# Reading a nanobody interface on a DUF4099 domain

One isoleucine on a strand of the target, a DUF4099 domain-containing protein from Bacteroidaceae, meets three side chains of the starting nanobody at once. They come from CDR1, CDR2 and the framework, while CDR3 reaches across other strands and onto helical residues.

Target sequence: MEQKNEHAFKEEQIDWNALAKAGIGREQLEQDGNLALLLQGRKTGIISLRLKTPVIDLATDATLRIVETPEGRPVVEINGIHSEEKQHN

Starting nanobody: AVQLQASGGGFVQPGGSLRLSCAASGFTFKYELRGWFRQAPGKEREFVSAIHWGNGDTYYADSVKGRFTISRDNSKNTVYLQMNSLRAEDTATYYCAAIRFTLDLDGGPRQHKYWGQGTQVTVSS

Modelled complex:
């Protein structure tokens, strides 16, 4: 029986030193189940990120998902969370 | 295509106020930050202020803290910069910007800036 799952991304495609620049560590993602979601092409739970420019040190909460560009290159899509939504309760 | 249209510049005496506006149109993707940069003649373009479009957090260069206030109106897709207590050194062309981040698997965070046309602010007696 042929049962095809969604496309999987390979962990070898991830440079963990590069992702650490945004505050993303392999061990934490593995322990909380988000690494499996990423490699399945699924959206993670909420993750805290640090996004730095030369002039801004932005801290934000987001969900992540690996998607492909039109050229077929995998990148991480960042979906931010509204502060109002987090403070609703 | 994304278009950013800045307006509200002008001539003002020291101590005066101006309010800049930047309306966005033609959006095909979300932006994380909207903000303002400025460039005086013979100087590099420098950061002034930004607002996180999702959560409303604000950021200011030290030179403008306490004098400039950034705000947003999501329904009009517009960001504003209220400039008070203006000084001669605030004289510059002010550029509104949209800044989006992507996260490359092999390169990490990547910043993408999109610029509007500038609006001139001149502070002179």
């Amino acid at each position: 029986m042929e049962q095809k799952n969604e496309h999987a991304f390979k962990e070898e495609q991830i440079d963990w030193n590069a992702l650490a620049k945004a505050g993303i560590g392999r061990e934490q993602l593995e322990q909380d189940g988000n690494l499996a979601l990423l490699l399945q092409g699924r959206k993670t739970g909420i993750i805290s990120l640090r996004l730095k420019t030369p002039v801004i040190d932005l801290a934000t909460d987001a969900t992540l998902r690996i998607v492909e560009t039109p050229e077929g290159r995998p990148v991480v899509e960042i979906n931010g969370i509204h502060s109002e939504e987090k403070q609703h309760n | 295509a994304v278009q950013l249209q800045a307006s509200g510049g002008g001539f003002v005496q020291p101590g005066g106020s101006l309010r800049l506006s930047c309306a966005a149109s033609g959006f095909t993707f979300k932006y994380e930050l909207r903000g303002w940069f400025r460039q005086a003649p013979g100087k590099e373009r420098e950061f002034v202020s930004a607002i996180h479009w999702g959560n409303g957090d604000t950021y200011y260069a030290d030179s403008v803290k306490g004098r400039f206030t950034i705000s947003r109106d999501n329904s009009k897709n517009t960001v504003y910069l209220q400039m008070n207590s203006l000084r001669a050194e605030d004289t510059a062309t002010y550029y509104c910007a949209a800044i989006r981040f992507t996260l490359d698997l092999d390169g990490g965070p990547r910043q993408h800036k999109y610029w509007g046309q500038g609006t001139q602010v001149t502070v002179s007696s």

All structures and binding effects here are computed, and none is measured in a laboratory. Each variant is made from the template, the best design so far, and compared with it. Numbering is sequential along each chain, and residues belong to the binder unless marked as the target's.

## The three loops and their partners

Could K30R/P109L cost the binder some of its grip? No, the predicted grip tightens, and this variant becomes the template. In CDR1, K30 has no steady partner, whereas R30 forms a salt bridge with target E77 and rests against target N79. In CDR3, L109 keeps proline's contact with target L51 and trades target K21 and A22 for K52. Either the charge pair or the larger nonpolar side chain could be responsible.

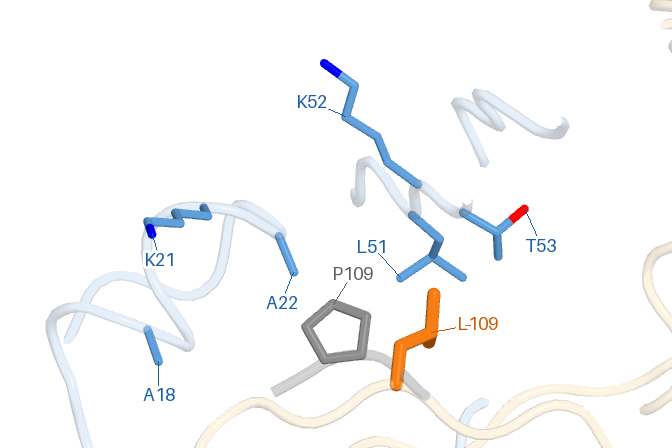
P109L near target K21, A22, L51 and K52, with the old side chain gray, the new one orange and target residues blue. The close-ups each come from a single predicted structure, whose polar contacts are dashed; the text follows the consensus of the predictions, so the two can differ.

Is F29E/H52F expected to increase affinity? No, a large decrease is expected. Position 29 lets go of target H82, and position 52 in CDR2 loses its hydrogen bond to target T60. The pose shifts, and two hydrogen bonds to the target backbone disappear, so the damage may extend beyond the mutated sites.

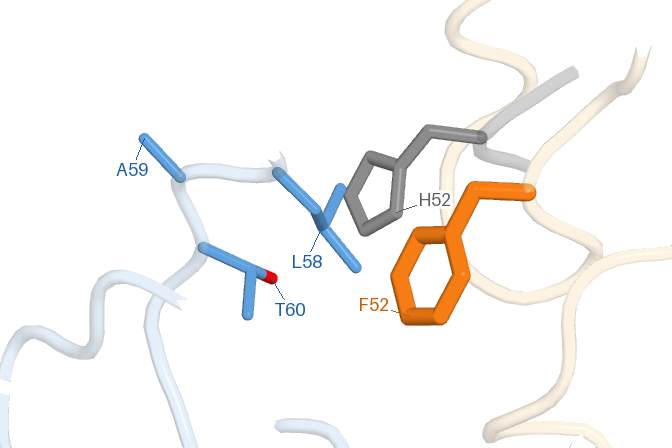
H52F beside target L58, A59 and T60.

Is the binder weaker or stronger with G107T/R110W? Far weaker, by prediction. In the template, G107 grazes target A18 and L19, and R110 lies near the similarly charged target R73. The variant cannot be placed reliably, so contacts offer no explanation, though CDR3 may need glycine's flexibility.

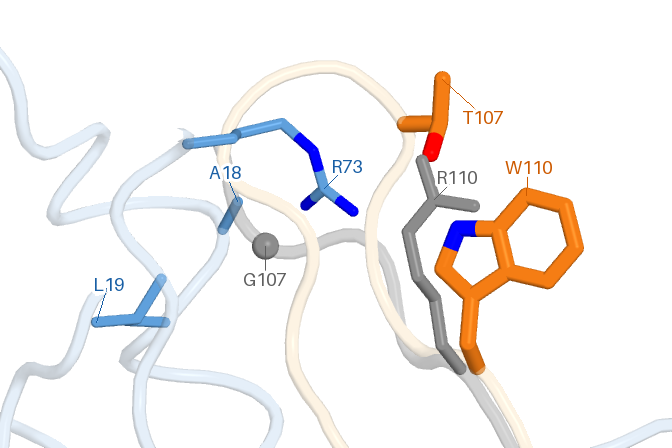
G107T/R110W laid onto the template's pose, near target A18, L19 and R73.

Would you agree that F29P/L103V makes a better binder? The prediction disagrees: it is about equal. P29 gives up target H82. V103 exchanges packing against target V76 and I78 for L19, A22 and I24, but keeps the backbone hydrogen bond to target V76. One set of nonpolar contacts may replace the other.

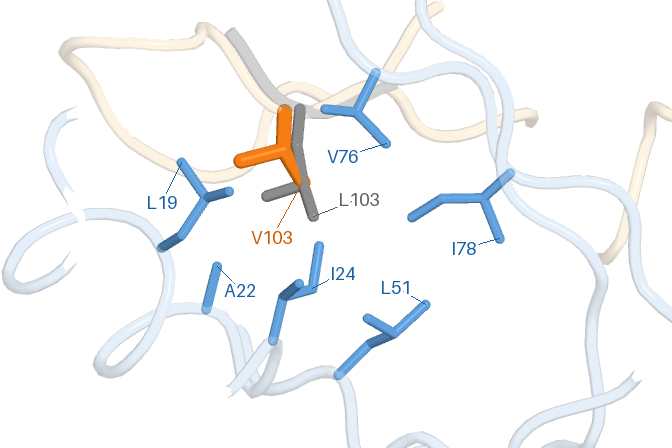
L103V among target L19, A22, I24, V76 and I78.

How does predicted affinity change with F29D/R110K? It falls. D29 replaces ring packing against target H82 with a backbone hydrogen bond, while K110 leaves a positive charge near target R73. These modest changes do not clearly explain the loss.

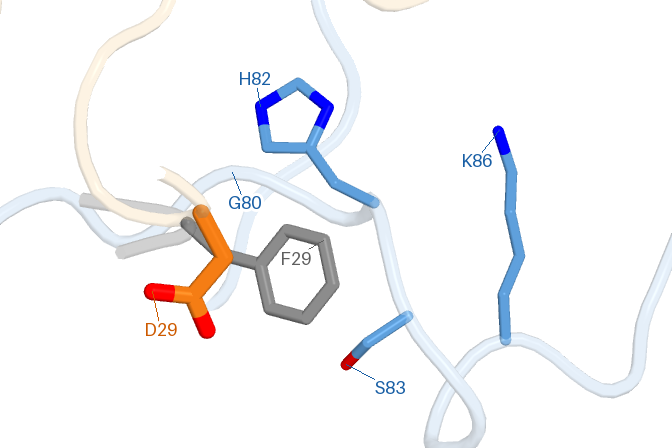
F29D near target G80 and H82.

Should you expect T102N/D104Q to leave binding intact? No, expect a large change for the worse. In the template, T102 rests on target V75 and D104 pairs with target R73. The two amides remove a methyl group and a negative charge, but without a dependable pose the cause remains open.

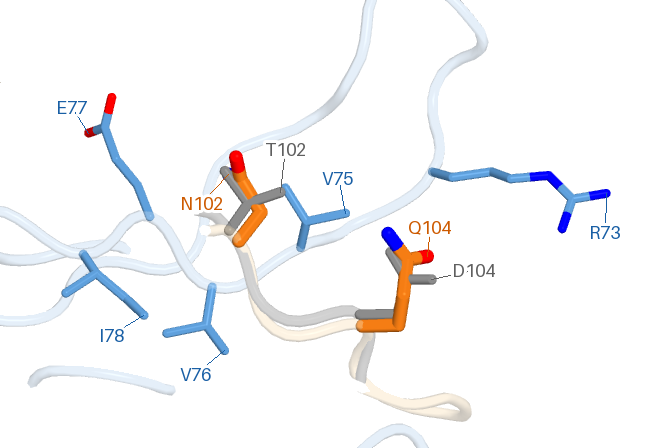
T102N/D104Q with target R73, V75 and V76.

Could E32I/Y59F loosen the binder's hold? No, the modelled hold becomes far tighter, and both mutations join the template. E32 hydrogen-bonds to target T60 and G80, whereas I32 only brushes them and target I78. F59 loses tyrosine's hydrogen bond to the backbone of target D57 and lies against target I56 and L58. Polar groups must shed water to enter an interface, and on this greasy surface that may cost more than their hydrogen bonds repay.

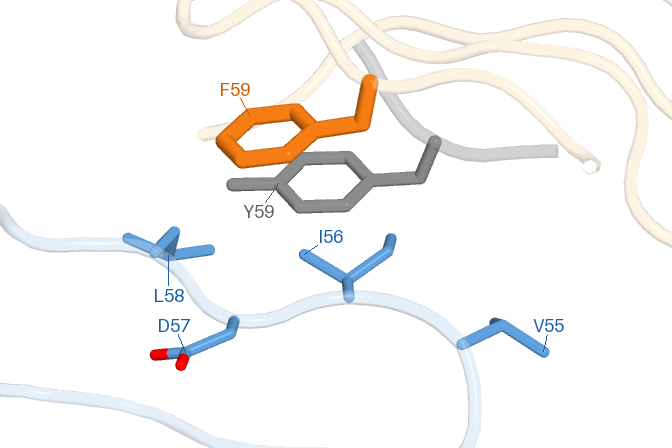
Y59F alongside target I56, D57 and L58.

Is T102V/L109D expected to raise affinity? No, a steep drop is expected. V102 still meets target V75, but D109 abandons target L51. A carboxylate is a poor partner for leucine, which plausibly outweighs a new salt bridge between R100 and target E77.

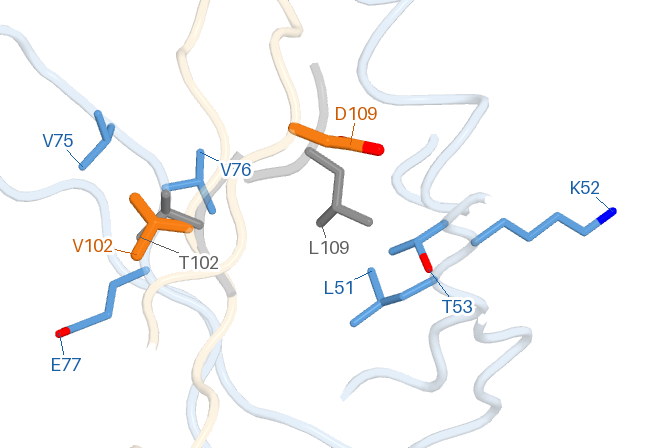
T102V/L109D near target L51, V75 and E77.

## Backbone hydrogen bonds and the side chains around them

Does F29D/H52N make the binder weaker or stronger? Neither, in the prediction. D29 retains the backbone hydrogen bond with target G80 and contact with target H82, despite approaching the negative target E85. N52 preserves histidine's hydrogen bond to target T60 and contact with target L58, so both replacements seem to do the old jobs.

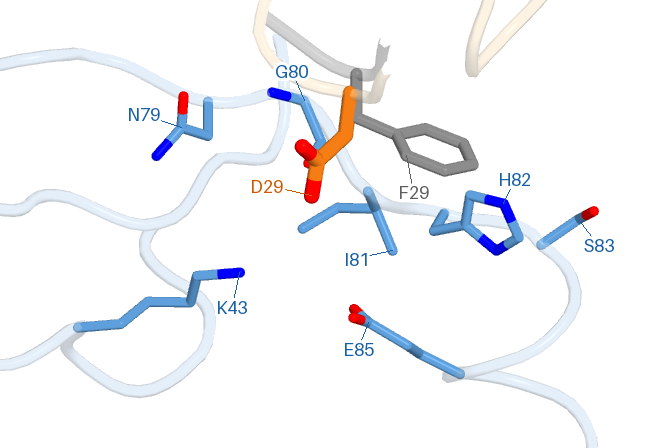
F29D near target G80, H82 and E85.

Is it fair to call H52L/L105F a better binder? No, it is computed to be about equal. L52 still lies against target L58 and T60, without the hydrogen bond. F105 adds contacts with target I14, I66 and V76 but loses the backbone hydrogen bond to target D15. Gains and losses may cancel.

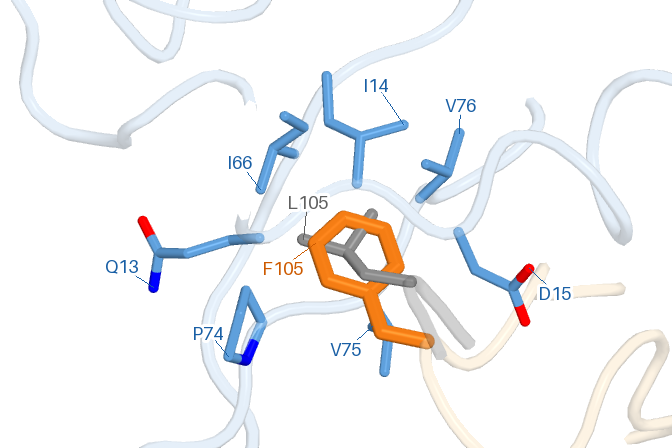
L105F among target Q13, I14, D15, I66 and P74.

What happens to predicted affinity with F29S/R110I? It holds steady. S29 keeps both the backbone bond to target G80 and contact with target H82, suggesting that a ring is unnecessary here. I110 removes the like charge near target R73 but finds no lasting partner.

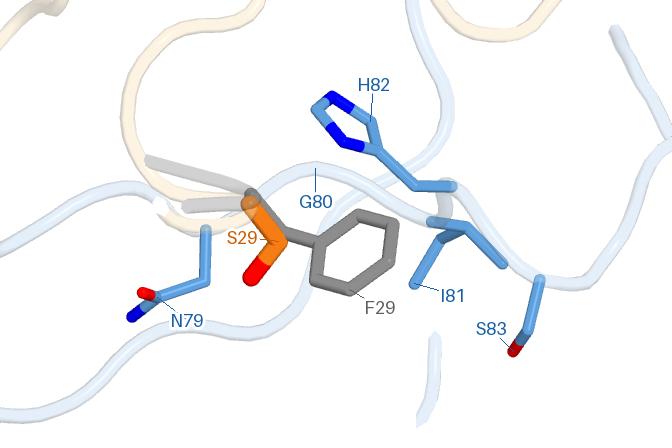
F29S beside target G80 and H82.

## The strand surfaces around target I56 and V75

Would you expect binding to survive L33Y/T102Y unchanged? It is predicted to become much worse. In the template, L33 nestles against target I56 and L58, and T102 against target V75. Either tyrosine might crowd the interface, but the variant yields no trustworthy pose to show it.

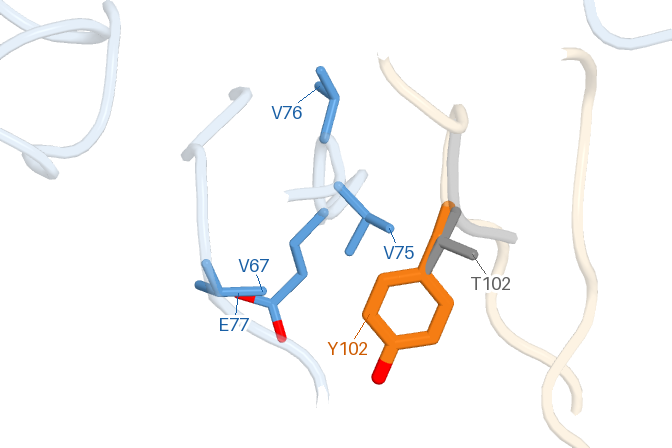
T102Y with target V75, V76 and E77.

Could F59R/T102V cost some grip? Yes, the predicted grip loosens. R59 hydrogen-bonds to the backbone of target D57 but no longer covers target I56 and L58, and V102 slips off target V75. The new polar bond probably cannot replace the lost nonpolar packing.

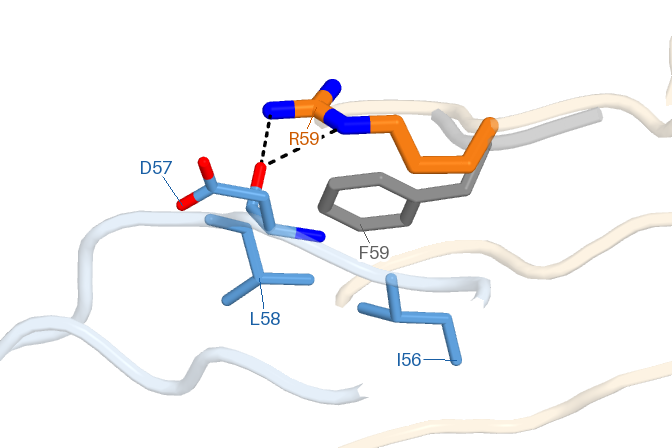
F59R beside target I56, D57 and L58.

Is D104A/L105F expected to improve affinity? No, little change is expected. A104 forfeits the salt bridge with target R73, while F105 contacts target Q13, I14 and P74 without leucine's backbone bond to target D15. The salt bridge appears dispensable, at least alongside F105.

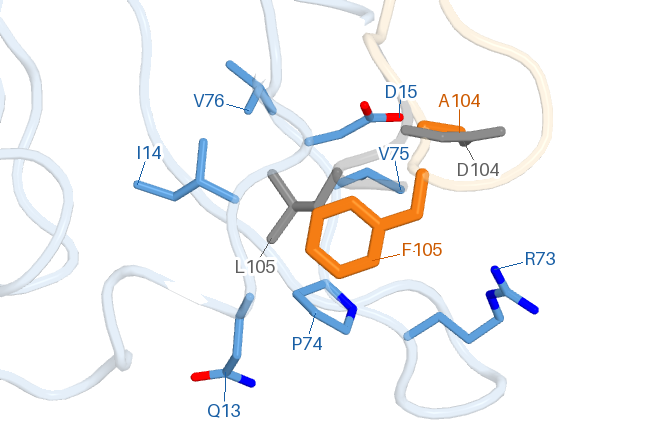
D104A/L105F near target Q13, I14, D15, R73 and P74.

Is binding weaker or stronger after F59G/L109G? Weaker, as modelled. G59 scarcely reaches target I56 and loses target L58, and G109 loses target L51. Glycine has no side chain to cover these hydrophobic residues, although the cost cannot be divided between the two mutations.

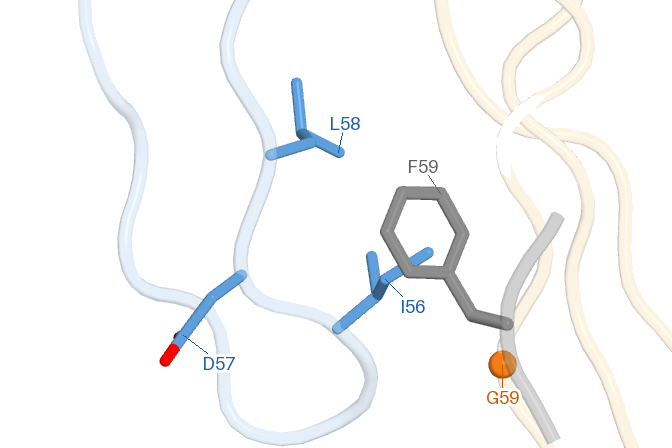
F59G beside target I56, D57 and L58.

Would you agree that F59K/F101M improves on the template? The prediction says it binds worse. K59 leaves target I56 and L58 and merely skims target D57. M101 keeps target L51 and gains a backbone bond with target I78, but loses target L58. L33 and framework F47 also lose target I56, suggesting that the whole hydrophobic cluster loosens.

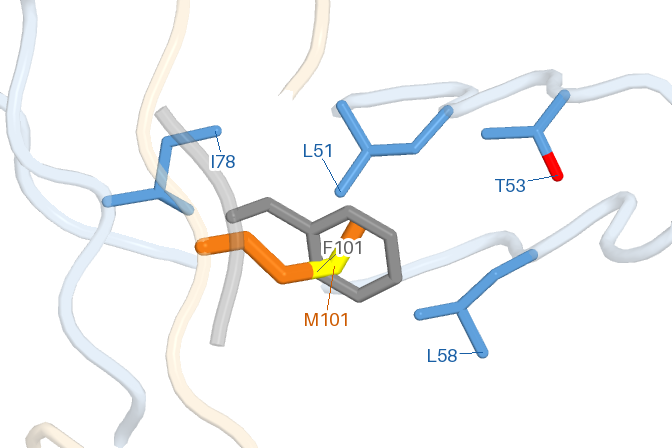
F101M among target L51, T53, L58 and I78.

Which way does predicted affinity move with A50L/T102Y? It stays level. L50, like alanine, only grazes target I56. Y102 keeps target V75 and adds target E77, whose salt bridge passes from R30 to R100. Since tyrosine can fit at 102, L33Y becomes the likelier cause of the L33Y/T102Y loss.

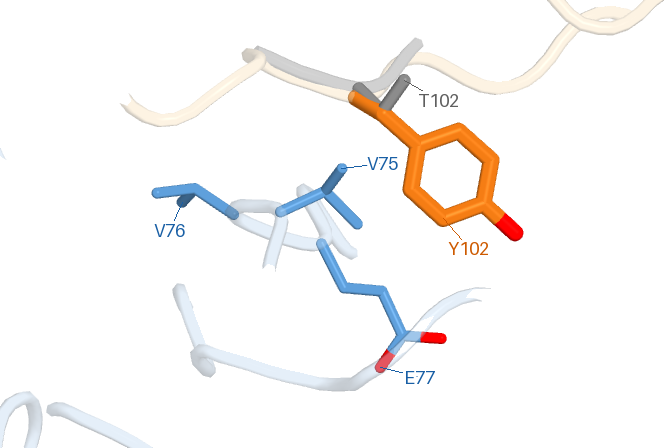
T102Y beside target V75, V76 and E77.

Should you expect F59Y/D104W to alter binding? No, expect it to stay intact. Y59 covers target I56 and L58 as phenylalanine does, and W104 replaces the salt bridge with packing against target T69, R73 and V75. Tolerance of tyrosine here hints that E32I drives the E32I/Y59F gain, though no variant isolates it.

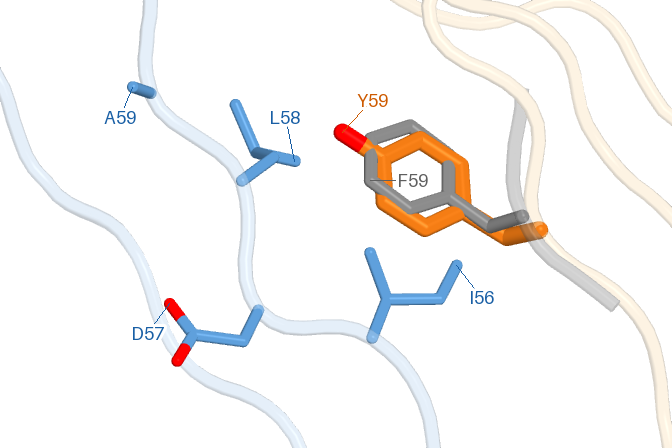
F59Y alongside target I56, D57 and L58.

Could F101Y/L109F weaken the grip? Yes, the computed grip slackens. Both new rings keep contact with target L51, but Y101 loses target L58 while gaining a backbone bond with target I78. F109 reaches target T53 as Q111 loses it, so the added bulk may displace useful contacts.

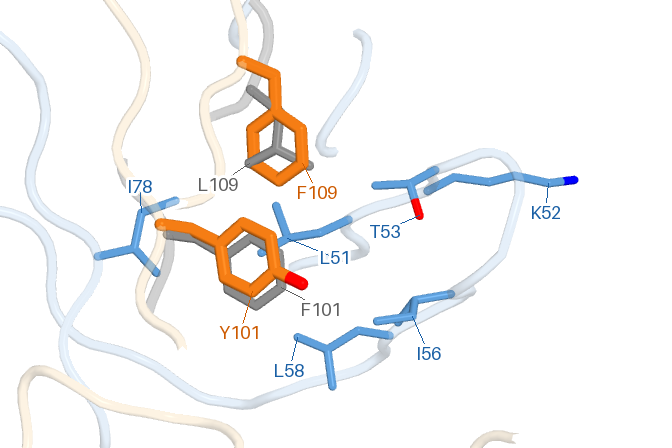
F101Y/L109F near target L51, T53, L58 and I78.

## The interface as a whole

The best design overall is K30R/E32I/Y59F/P109L, which has a confidently modelled interface and is predicted to bind far better than the start.

Its sequence: AVQLQASGGGFVQPGGSLRLSCAASGFTFRYILRGWFRQAPGKEREFVSAIHWGNGDTFYADSVKGRFTISRDNSKNTVYLQMNSLRAEDTATYYCAAIRFTLDLDGGLRQHKYWGQGTQVTVSS

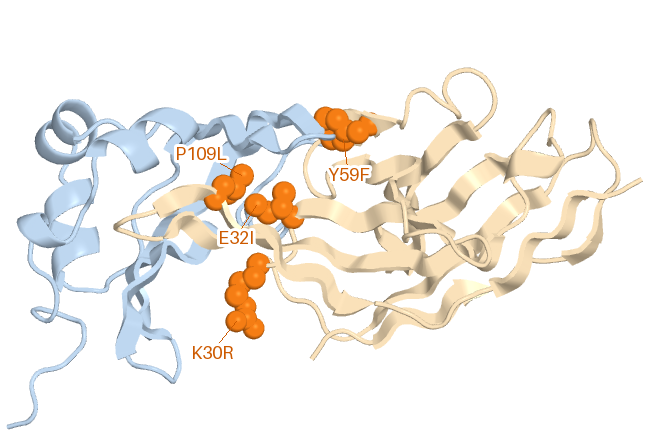
The final complex, with the target pale blue, the binder pale orange and side chains that differ from the start as orange spheres.

The predictions favor nonpolar cover for the target's strands: L33, F47 and an aromatic ring at 59 around target I56 and L58, with F101 and L109 against target L51. They also favor isoleucine over glutamate at 32 and an arginine at 30 facing target E77, though each arrives with a companion mutation. Backbone hydrogen bonds from 29, 103 and 105 to target G80, V76 and D15 complete the interface.

Position 104 accepts small or large neutral side chains, 52 accepts histidine, asparagine or leucine, and 29 tolerates variety in some combinations. The predictions argue against a charge or glycine at 59, aspartate or glycine at 109, and enlarging 101 and 109 together. More tentatively, they also disfavor tyrosine at 33, phenylalanine at 52 and threonine at 107.